Scientist: A phenylalanine on one strand of our target, bacterial phosphopantetheine adenylyltransferase, offers a binder both its ring and its backbone. The target sequence is: MGVIAVYPGTFDPITHGHSDLIQRGARLFDRLIVGVAANPSPSKTPAFSLDERLELARSALNGADNVHIEAFSTLLVDFVERHRAQVIVRGLRAVSDFEYEFQLASMNRQLRADVETVFLTPSEQYSFISSSLVREVAALGGDVTRFVHPNVAEALKRRVQRVP

The starting minibinder, 78 residues long, is: DFAFAFSLARLLKKRLEEEDDDDEEGEEELRVIIVSKERTSALVFTFHRRKDKDGNVTVNLYVKFLPSISALRAFLLR

Colleague: That is target F119. The binder's first strand pairs with it, while two binder helices cover the neighbouring surfaces. All structures and binding effects here are computed, not measured in a laboratory.

Scientist: Would the binder substitutions I34L/L76G strengthen its grip?

Colleague: No, the predicted grip is far weaker. Strand residue I34 only grazes target F119, but L76, in the second helix, rests against target V3, F29, V87 and E116. The variant cannot be placed reliably. Glycine probably empties that patch and loosens the helix, though I34L may contribute.

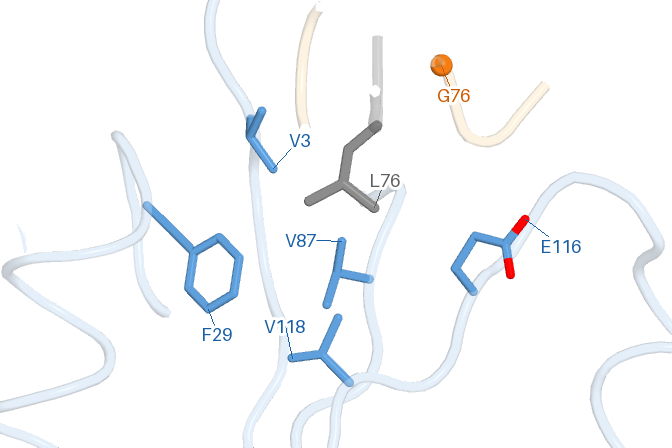
L76G near target V3, F29, V87 and E116, with the variant laid onto the parent's pose, the old side chain gray, the new orange and target residues blue. Each close-up shows one of several predicted models, with close polar atoms joined by dashes; the text goes by what most predictions agree on, which may be fewer bonds.

Scientist: How does F4I/R31D affect the thermodynamic favourability of binding?

Colleague: It drops sharply in the prediction, leaving no dependable pose. In the parent sequence, first-helix F4 touches target A94, V95 and T121, and strand residue R31 forms a salt bridge with target E116. Aspartate could repel that glutamate.

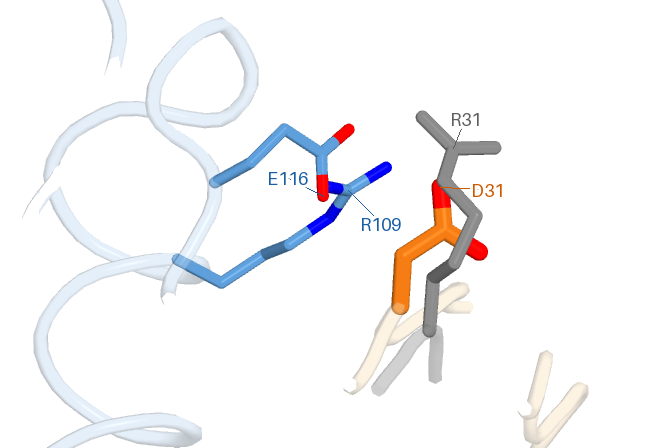
R31D beside target R109 and E116.

Scientist: With V35I/L77V, is binding tightened or loosened?

Colleague: Loosened, by the look of the prediction. Binder V35 hydrogen-bonds to the target F119 backbone and meets target L28 and L120, while binder L77 covers target G2 and V3. Shape may matter here, but the variant's placement is too uncertain to say.

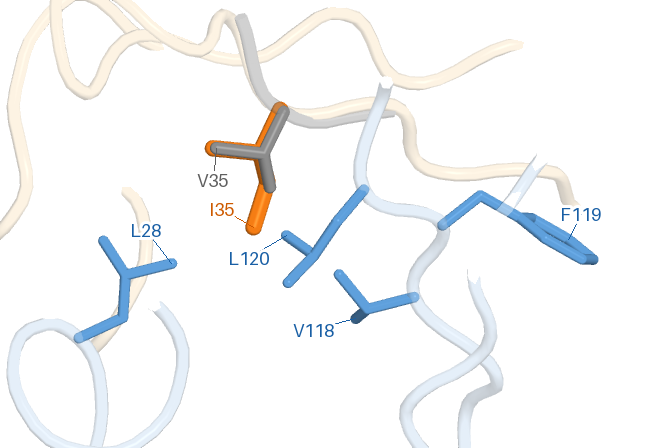
V35I among target L28, V118, F119 and L120.

Scientist: Would R15N/R73L strengthen the hold?

Colleague: No, it is predicted to weaken it. Binder N15 has a hydrogen bond to target E99 where arginine had a salt bridge. Binder L73 still touches target V3, but loses the bridge to target D30 and hydrogen bonds to the target's R27 and L28 backbone. Losing both charge pairs is the likely cost.

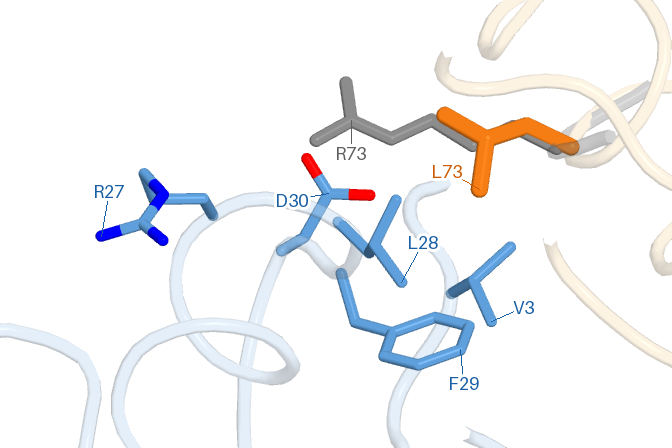
R73L near target V3, R27, L28 and D30.

Scientist: What does F4R/A71D do to the favourability of binding?

Colleague: It goes down, as modelled. Binder position 4 trades nonpolar contacts for a hydrogen bond to the backbone of target R93, plausibly a poor exchange. Position 71, in the second helix, makes no lasting contact either way.

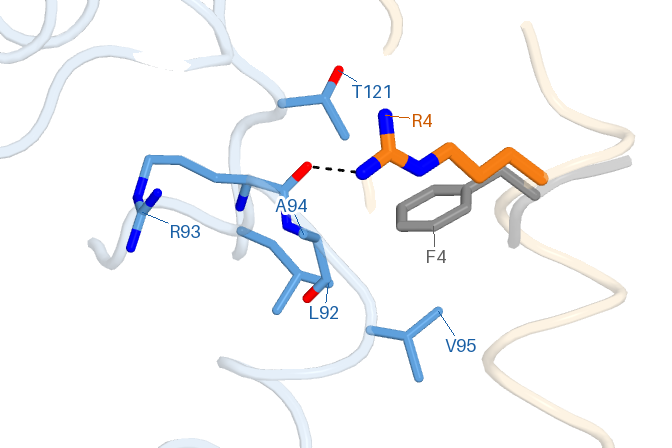
F4R near target R93, A94, V95 and T121.

Scientist: Does D1T/I33L tighten or loosen binding?

Colleague: It loosens predicted binding. The binder's first residue loses its hydrogen bond to target T121. Binder L33 keeps the backbone pairing and touches target V118, but no longer target E116. Beta-branched isoleucine may suit this strand better.

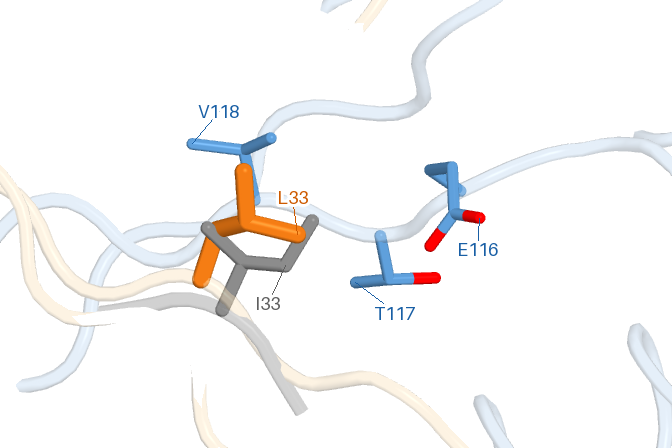
I33L beside target E116, T117 and V118.

Scientist: Would R31V/L77S give a stronger grip?

Colleague: No, a weaker one is expected, and no trustworthy pose emerges. Valine cannot form the salt bridge to target E116, and serine presumably covers target G2 and V3 less well than leucine.

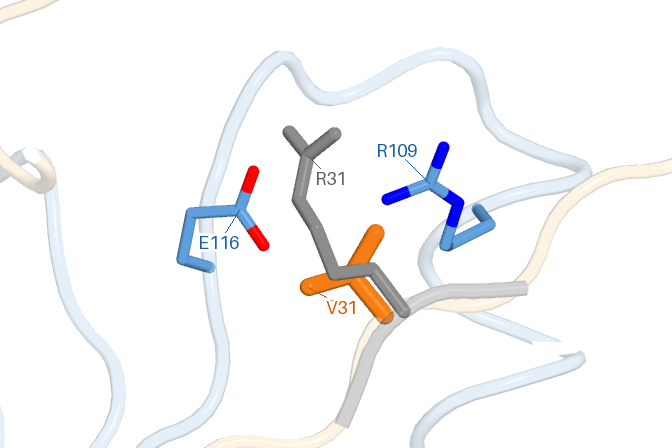
R31V beside target R109 and E116.

Scientist: How is the favourability of binding affected by D1Y/R15Q/R31H?

Colleague: It is computed to fall. Binder Y1 lacks the hydrogen bond to target T121, Q15 only brushes target E99, and H31 touches target E116 without a salt bridge. Again, lost charge pairing may be responsible.

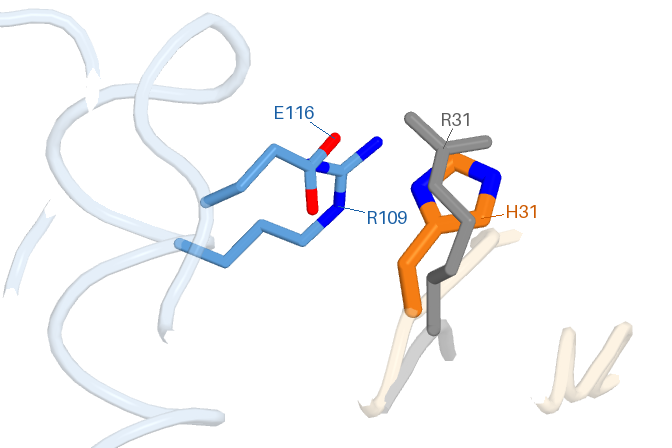
R31H beside target R109 and E116.

Scientist: With R31N/I33T/R78E, is binding tighter or looser?

Colleague: Looser, the prediction suggests. Binder R31 and R78 both bridge to target E116, and neither replacement does. Binder T33 keeps the strand pairing but also loses contact with that glutamate, leaving it with little support from these positions.

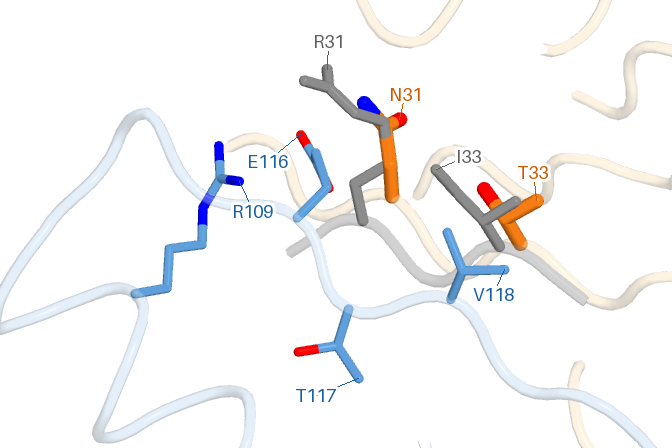
I33T and R31N near target R109, E116 and V118.

Scientist: Would L11K/L12F/R73P strengthen binding?

Colleague: No, modelled binding is far weaker, with no reliable placement. Binder L11 and L12 lie against target F98, with L12 also reaching target F102. Lysine brings charge to that aromatic patch, while proline removes the partner of target D30 and may distort the second helix. Their effects cannot be separated.

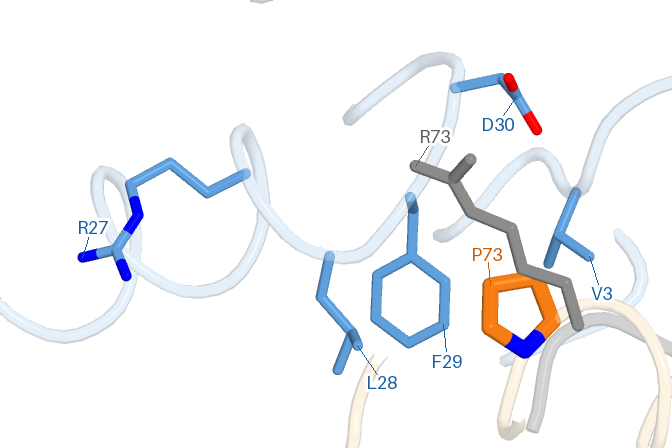
R73P near target V3, R27, L28 and D30.

Scientist: What happens to favourability with L12K/V35A?

Colleague: It falls steeply in the prediction, and the pose is uncertain. Lysine probably sits badly against target F98 and F102, and alanine may be too small to fill the space by target L28 and L120.

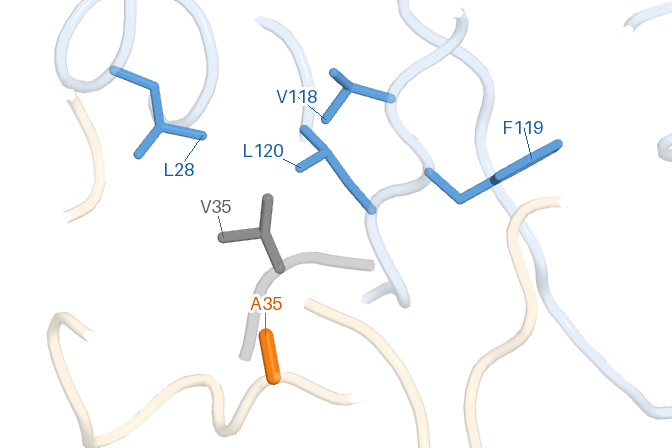
V35A near target L28, F119 and L120, with the variant laid onto the parent's pose.

Scientist: Is binding tightened or loosened by R39L/S41E/I69V?

Colleague: Tightened greatly, by the look of the prediction, and this variant becomes the parent sequence. Binder loop residue R39 has no steady partner, whereas L39 nestles against target R24, R27 and L28. Leucine plausibly uses the arginines' hydrocarbon stems without repelling their charges. Binder K37 also gains a backbone hydrogen bond to target R24. Binder position 41 still lacks steady contact and V69 still meets target L28, so L39 is the likeliest cause, though no variant isolates it.

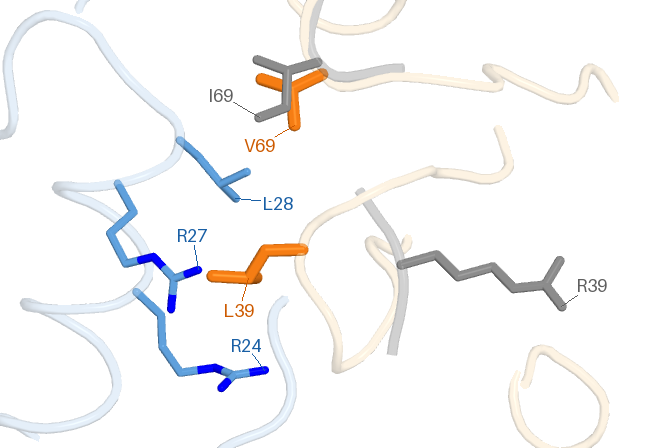
R39L and I69V near target R24, R27 and L28, with the old binder laid onto the new pose.

Scientist: Would adding L11A/L12Y strengthen the grip?

Colleague: Yes, it strengthens predicted binding, and both substitutions carry forward. Binder A11 still touches target F98. Binder Y12 keeps target F102 and exchanges target F98 for E99. A ring with a polar tip may suit this mixed aromatic and acidic surface, and alanine may give it room.

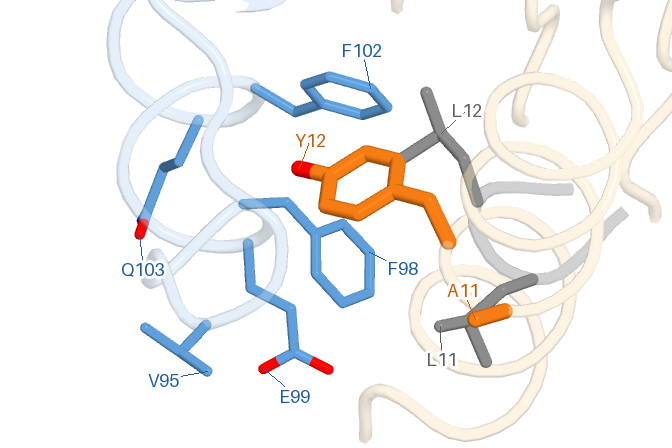
L12Y and L11A near target F98, E99 and F102.

Scientist: How does Y12W/I34F affect the favourability of binding?

Colleague: It goes up, as computed, making this the parent sequence. Binder W12 leaves target E99 and spans target E101, F102 and F119. Binder F34 meets target L92 and F119, as I34 does by this stage. Binder R15 and L16 gain contact with target F102, although V32 loses it and A11 leaves target F98. The larger rings probably fill this region more fully.

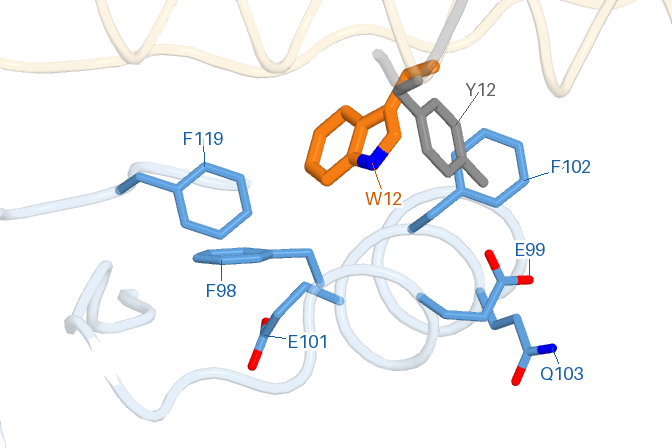
Y12W among target E99, E101, F102 and F119.

Scientist: With F4S/W12F, is binding tightened or loosened?

Colleague: Loosened, according to the prediction, so the parent sequence stands. Binder S4 loses the ring's contacts with target L92 and F98. Binder F12 keeps target F102 but misses target E101 and F119. Both smaller side chains seem to leave surface uncovered.

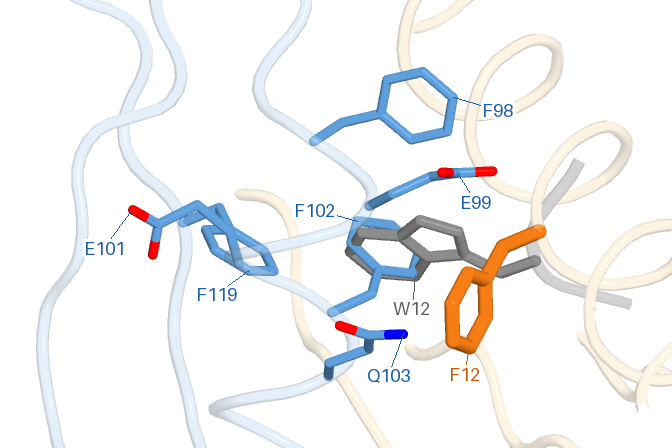
W12F among target E101, F102 and F119.

Scientist: Which design is best overall?

Colleague: The one carrying L11A/L12W/I34F/R39L/S41E/I69V, predicted to bind far better than the start, with a confidently modelled interface: DFAFAFSLARAWKKRLEEEDDDDEEGEEELRVIFVSKELTEALVFTFHRRKDKDGNVTVNLYVKFLPSVSALRAFLLR

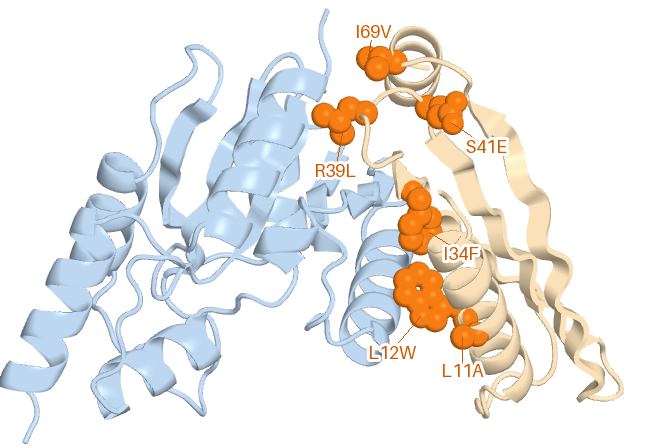
The whole final complex, with the target pale blue, the binder pale orange and side chains that differ from the start as orange spheres.

Scientist: So what does this target want from a binder?

Colleague: The predictions favour a strand paired with target F119, with binder I33 and V35 supplying backbone bonds and branched nonpolar side chains. They favour aromatics at binder positions 4, 12 and 34, particularly tryptophan at 12, over target L92, F98, F102 and F119. Leucine suits binder 39, beside target R24 and R27, and binder 76 and 77, around target V3. Arginines at binder 15, 31 and 73 pair with target E99, E116 and D30, respectively. Because the substitutions come in groups, each preference is an inference. On that basis, avoid removing those salt bridges, putting charge on the aromatic patch, shrinking the main nonpolar anchors, or placing glycine or proline in the second helix.